The target is a putative pre-16S rRNA nuclease from Pseudomonadota: MSLDQALSVPASQQSFLAFDFGLKRTGVAVGNRMLRQATPQATVVAEGDARFAHIEKRIKEWAPDALVVGVPFHPDGASHENTLRAQKFARQLRGRFGLNVYEVDERYSTTEAISAGAKDADAASACIILEQFLRSLP

The starting design is a 73-residue minibinder: PSEEEREELISLIIQSMEKLPRIYRMIARDVREESPGGSEEEIEEEATREFLRSPAIHMTIITMILLIRALLQ

A model of the two together, with the target as the first chain:
């Protein structure tokens, strides 16, 4: 996340849900700005509109101040199909839930979550995304 | 912290406190919708249970504690 984007995150936004978007599985993490740490949450296993029903339940459960979405890019910064899908997902979250949604460039996150274990890989990836976002805030 | 930083921390604490009744109202609305025919007393009892168990409340309380700690340093 750029310095300008980080400066645009109001201090009043303290709690966040983050998503590692996938077509069938969406990793979820929750975190707090004061702690700068993320906790994994159960992965959403759903597609299409059903996915958003599950996300709405998580939003009600945690009452986050804003949302975070990881956006993958090619190493040189070029977009690929998963880039466009993640960006569309972020727009859908903004439209459906009326919360601020911040996009995190996944090129600056580690890939250790992918090798940690299949059961928690999606949630672990969401945690990495959210901790990158939290560390970039003032 | 500076005087300006103290004022900001106080404002953030107040905003966090104000979030608590909003979370309760959201829970109570959902409980009422799920219990069409329930008495107001039954709705309030269930909403109170859900409120006290709510992860959103726990996160809000943690945020307030950390802000208060920062204010008092």
């Amino acid at each position: 996340m750029s310095l300008d984007q980080a400066l645009s995150v109001p201090a009043s936004q303290q709690s966040f849900l983050a998503f590692d978007f996938g077509l069938k599985r969406t990793g979820v993490a929750v975190g707090n700005r004061m702690l700068r740490q993320a906790t994994p949450q159960a992965t959403v296993v759903a597609e299409g509109d059903a996915r958003f029903a599950h996300i709405e339940k998580r939003i009600k459960e945690w009452a986050p101040d804003a949302l975070v979405v990881g956006v993958p890019f090619h190493p040189d910064g070029a977009s690929h199909e998963n880039t466009l899908r993640a960006q569309k997902f972020a727009r859908q979250l903004r439209g459906r839930f009326g919360l601020n949604v911040y996009e995190v460039d996944e090129r600056y996150s580690t890939t250790e979550a992918i090798s940690a274990g299949a059961k928690d890989a999606d949630a672990a990836s969401a945690c990495i995304i959210l901790e990158q976002f939290l560390r970039s805030l003032p | 912290p500076s005087e300006e930083e103290r004022e900001e921390l106080i404002s953030l604490i107040i905003q966090s406190m104000e979030k608590l009744p909003r979370i309760y109202r959201m829970i109570a609305r959902d409980v009422r919708e799920e219990s069409p025919g329930g008495s107001e007393e039954e709705i309030e009892e269930e909403a109170t249970r859900e409120f006290l168990r709510s992860p959103a409340i726990h996160m809000t309380i943690i945020t307030m504690i950390l802000l208060i700690r920062a204010l008092l340093q």

The site on the target spans helix residues K60, E61 and W62, strand residues S15, V30, G31 and N32, and loop residues A11, S12, Q14, M34, L35, A63 and D65. The binder meets it with L12, K19, I23, M26 and D30 from helix 1, and P55, A56, M59, T63, L66 and L67 from helix 3. However plausible they look, all structures and binding outcomes here are computed, not measured.

## Candidate 1

What happens when A56K/L67F enlarges two side chains on helix 3?

The candidate is predicted to bind far worse than the start. Binder A56 normally rests against target W62 and A63 while its backbone hydrogen-bonds to that of target E61, and binder L67 touches target M34. A long, charged lysine may not fit where the backbones come so close, but the model gives no reliable placement to check this. Neither edit is kept.

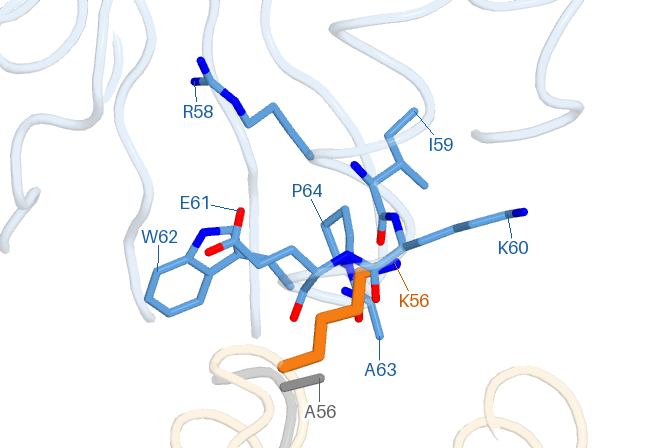
A56K laid onto the earlier design's pose near target K60, E61, W62 and A63, with the old side chain gray, the new one orange and target residues blue. Dashes in these pictures mark polar contacts in a single prediction; the description keeps to bonds found in a majority of the models.

## Candidate 2

How does M26H/A56E, on helices 1 and 3, compare with the start?

It scores far below it and is dropped. Binder M26 lies against target K60, and histidine may follow that lysine's hydrocarbon stem less well than flexible methionine does. Glutamate again brings bulk and charge to binder position 56. Since both charges fare badly there, crowding is a reasonable guess, though neither was tried alone and this complex is too uncertain to inspect.

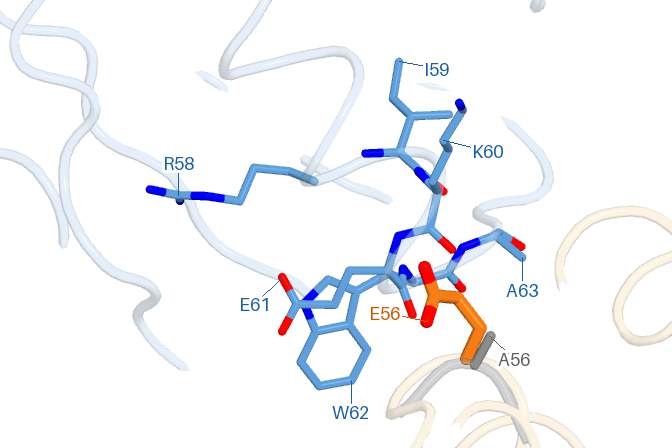
A56E overlaid on the earlier pose, beside target K60, E61, W62 and A63.

## Candidate 3

What does I62L/L67F do on helix 3?

This pair is predicted to bind better and becomes the best design so far. Binder F67 keeps the leucine's contact with target M34 and also reaches target Q14, while position 62 only grazes target L35 before and after. Binder K19 loses its hydrogen bond to target S15 and its packing against target A63. The broader aromatic surface could explain the gain, but the two edits are not separated.

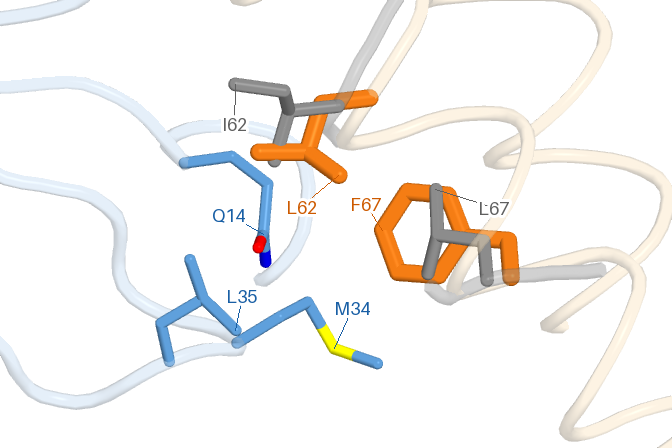
L67F and I62L with target Q14, M34 and L35.

## Candidate 4

D30L/L62E removes an acid from helix 1 and adds one to helix 3. What follows?

The result falls far below candidate 3 and is discarded. Binder D30 lies against target K60 and forms a salt bridge with it, which leucine cannot do. Glutamate also puts a charge where binder L62 brushed nonpolar target L35. Either could be costly, and no dependable binding arrangement emerges to distinguish them.

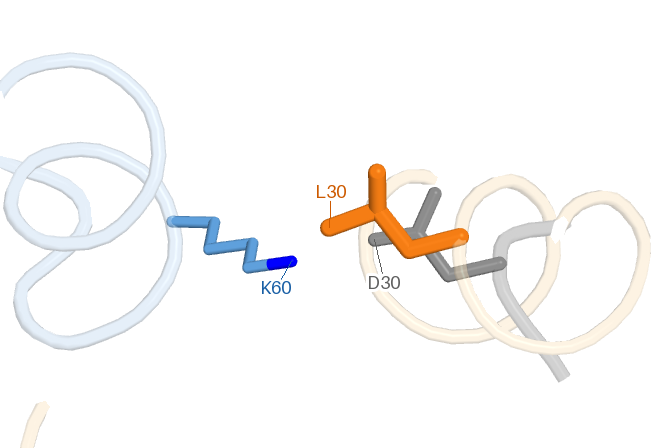
D30L next to target K60.

## Candidate 5

Where does M26H/S54D land?

Predicted binding is far worse, so candidate 3 stands. Histidine again replaces the binder methionine that leans on target K60. Binder S54, in a loop, makes only glancing contact with target E61, and an aspartate there might repel that glutamate. These remain inferences because the binder's position is unresolved.

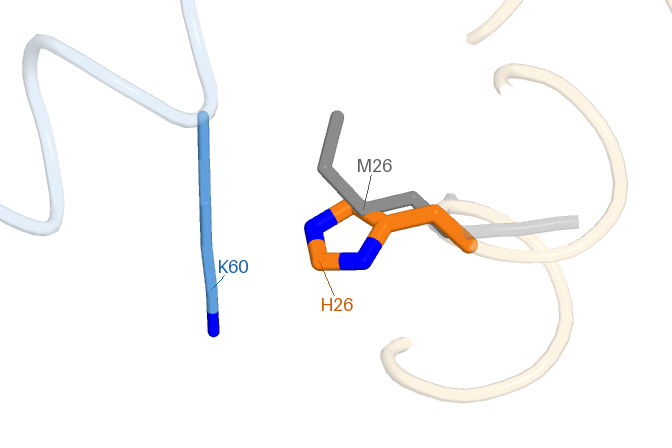
M26H superimposed on the earlier pose, with target K60.

## Candidate 6

What is the effect of K19H/F67Y?

The pair scores far below the best design so far and is set aside. Binder K19, on helix 1, forms a salt bridge with target D65 that a shorter, mostly neutral histidine would struggle to keep. Tyrosine adds a hydroxyl to the ring lying against target Q14 and M34, and burying it without a partner could carry a cost. The model cannot place this variant with confidence.

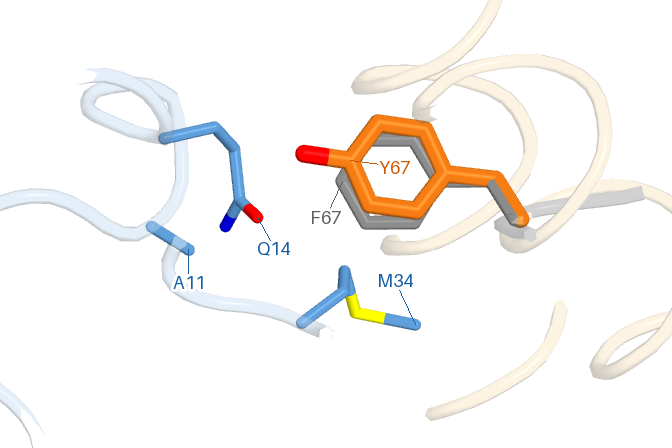
F67Y laid onto the earlier pose near target A11, Q14 and M34.

## Candidate 7

What if two methionines become rings, as in M26Y/M59H?

The candidate is predicted to bind far worse and is not kept. Binder Y26 retains target K60 and adds target E61, but on helix 3, H59 touches only target W62 where methionine also reached target N32.

Contacts shift elsewhere too. Binder Q15 gains a hydrogen bond to the backbone of target S12, and binder K19 recovers its contacts with target S15 and A63. Against that, binder L12 leaves target A11, binder P55 leaves target E61, and binder D30 loses its salt bridge to target K60. The rings may reseat the binder at a cost that the new contacts do not repay.

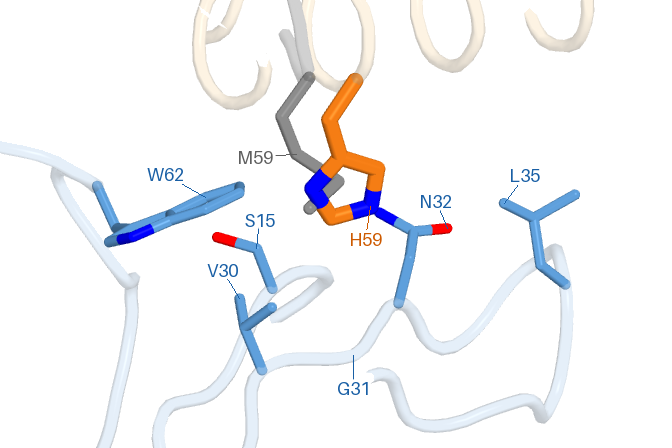
M59H among target S15, N32, L35 and W62.

## Candidate 8

How does R25E/E40D, on helices 1 and 2, fare?

It scores above candidate 3, and both edits are carried forward. Neither position holds a lasting contact with the target before or after, so contacts do not explain the gain. Reversing one charge and shortening an acid might alter the binder's own stability or electrostatics.

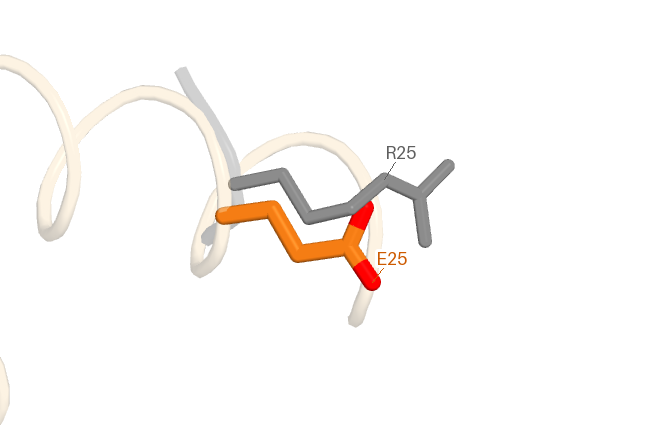
R25E, with no target residue near enough to draw.

## Candidate 9

What comes of M59H/F67M on helix 3?

It is predicted to bind worse, leaving candidate 8 in place. Binder M59 now sits against target S15, N32 and W62, and histidine keeps these neighbours while adding a hydrogen bond to target S15. Binder M67 touches target Q14 and M34, as phenylalanine did. The contacts alone do not account for the decline. Burying a polar ring may cost more than its hydrogen bond returns, although the edit at 67 could contribute.

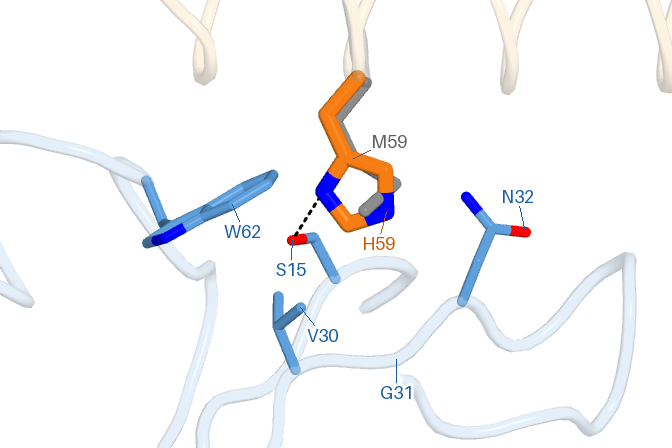
M59H beside target S15, N32 and W62.

## Candidate 10

A56G/T63S trims a methyl group from each of two helix 3 residues. How does it score?

It comes in below the best design so far and is dropped. Binder G56 keeps the backbone hydrogen bond to target E61 but loses the packing against target W62 and A63. Likewise, binder S63 still hydrogen-bonds to target N32 but no longer touches target Q14. Binder K19 regains contact with target A63. With the hydrogen bonds intact, lost packing at one or both positions is a plausible cause.

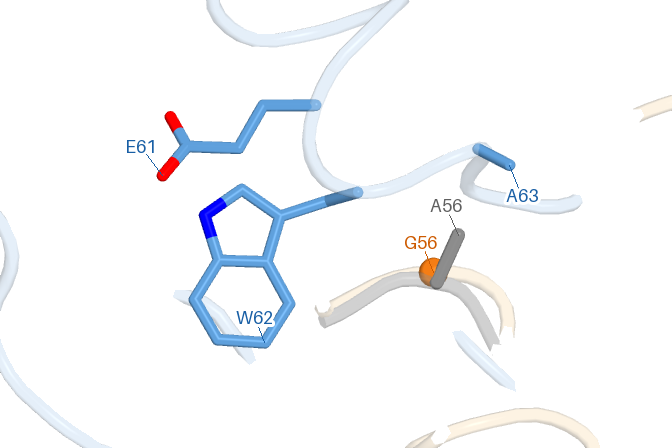
A56G with target E61, W62 and A63.

## Candidate 11

What does K19L/L66D do to predicted binding?

It makes it far worse, and candidate 8 stays. Leucine at binder position 19 cannot form the salt bridge to target D65. On helix 3, aspartate replaces a leucine nestled against target M34 and L35, offering a charge to a greasy patch. Both look like chemical mismatches, though there is no trustworthy model of the new complex.

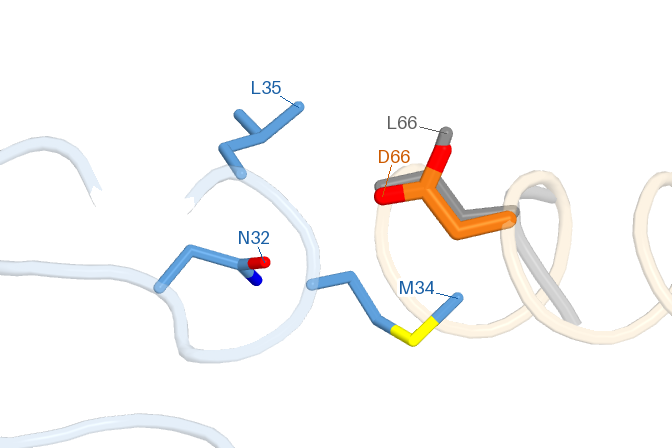
L66D overlaid on the earlier pose, with target N32, M34 and L35.

## Candidate 12

How does R6K/I57L, on helices 1 and 3, compare?

It is predicted to bind better and becomes the best design so far. The edits preserve a positive charge and a nonpolar side chain, and neither the old nor the new residues touch the target consistently. The contacts offer no explanation, though leucine's greater preference for helices might help steady helix 3.

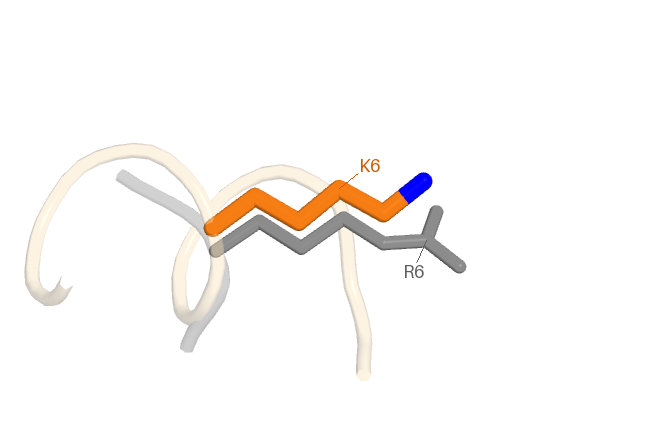
R6K, with no target residue close enough to appear.

## Candidate 13

What happens with P55D/F67W, toward opposite ends of helix 3?

The design scores far below candidate 12 and is discarded. Binder P55 rests on target E61 and W62, so aspartate would trade a compact nonpolar ring for a negative charge beside another acid. Tryptophan may be too bulky for the spot against target Q14 and M34. The binding geometry is too doubtful to test either idea.

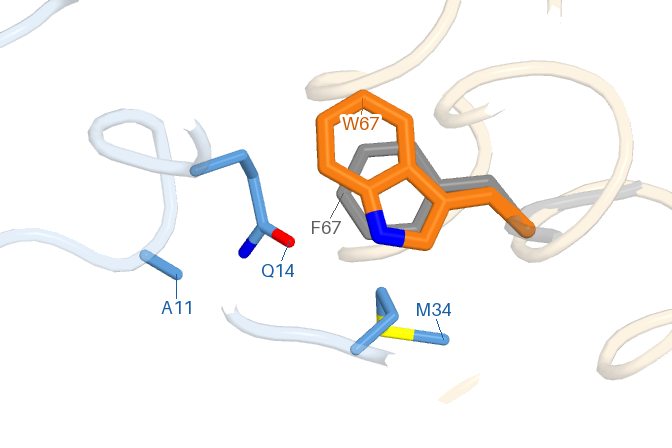
F67W superimposed on the earlier pose near target A11, Q14 and M34.

## Candidate 14

Where does A56G/F67L fall?

It scores about level with candidate 12, which remains the best design so far. Binder G56 again keeps its backbone bond to target E61 and gives up target W62 and A63, while binder L67 holds target M34 but loses target Q14. Elsewhere, binder K19 gains a hydrogen bond to the backbone of target A63, and binder M59 parts from target S15.

The new bond may offset the lost packing. Neither the alanine nor the phenylalanine appears indispensable here, which casts suspicion on T63S in candidate 10 without isolating it.

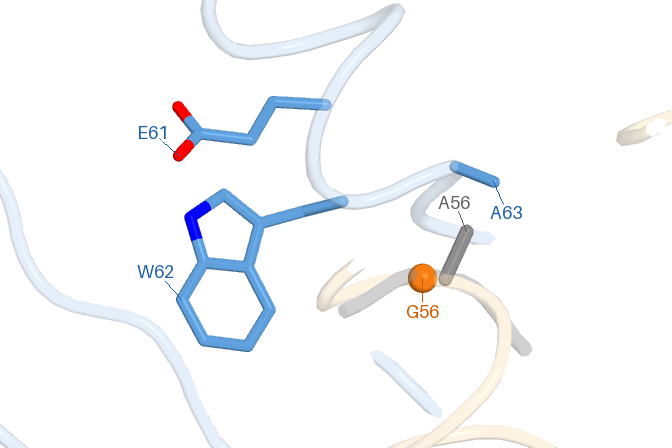
A56G facing target E61, W62 and A63.

## Candidate 15

What results from placing aromatics on helices 1 and 3 with L12Y/P55W?

The binder is predicted to bind far worse, and neither edit survives. Binder L12 fits against target loop residues A11 and S12, and binder P55 against target E61 and W62. Larger rings could hold the helices away from these surfaces, but no convincing docked structure is available to show it.

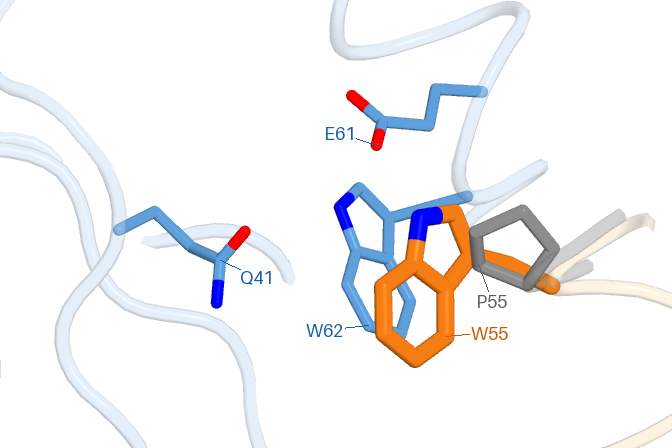
P55W laid onto the earlier pose, with target Q41, E61 and W62.

## Candidate 16

How does L12W/M59H score?

Far below candidate 12, so it is not adopted. Tryptophan puts another large ring where binder L12 meets target A11 and S12, and histidine replaces the methionine lying against target S15, N32 and W62. The new contacts cannot be read reliably. Every candidate containing M59H loses ground, which suggests a preference for methionine, although that edit never appears alone.

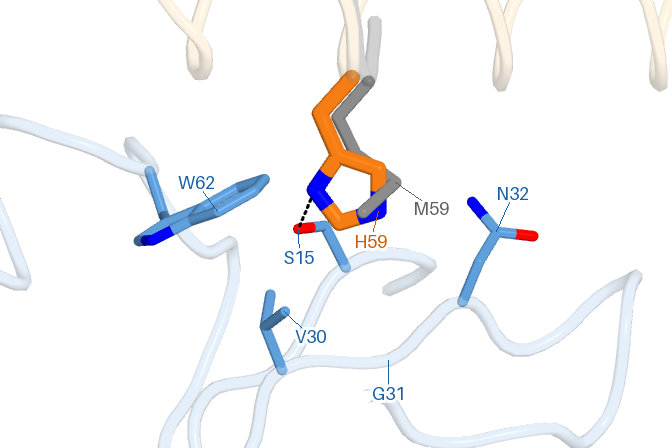
M59H near target S15, V30, G31, N32 and W62.

## The final design and what the target favors

The overall best is candidate 12, which carries R6K/R25E/E40D/I57L/I62L/L67F. It is predicted to bind far better than the start, with a confidently modelled interface.

Its sequence is: PSEEEKEELISLIIQSMEKLPRIYEMIARDVREESPGGSDEEIEEEATREFLRSPALHMTILTMILFIRALLQ

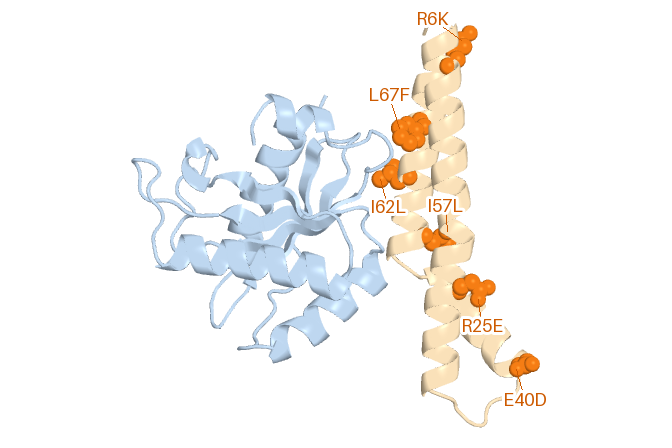
The whole final complex, with the target pale blue, the binder pale orange and side chains that differ from the start as orange spheres.

On binder helix 1, the predictions favor complementary charges, with K19 opposite target D65 and D30 opposite target K60. They also favor nonaromatic, nonpolar side chains, with L12 against target A11 and S12 and M26 along target K60.

On helix 3, they favor compact P55 and a small residue at 56 beside target E61 and W62, leaving room for the backbone hydrogen bond. Flexible M59 covers target S15, N32 and W62, and T63 offers a hydrogen bond to target N32 along with packing against target Q14. Nonpolar L66 meets target M34 and L35, and F67 meets target Q14 and M34, although leucine at 67 is tolerated alongside G56. Edits away from the interface can also improve predicted binding, for reasons the contacts do not reveal.

Because all edits came in pairs, the cautions are tentative. The predictions disfavor removing either salt bridge, putting charges at binder positions 54, 55, 56, 62 or 66, placing aromatic rings at 12, 26, 55 or 59, and going larger than phenylalanine at 67.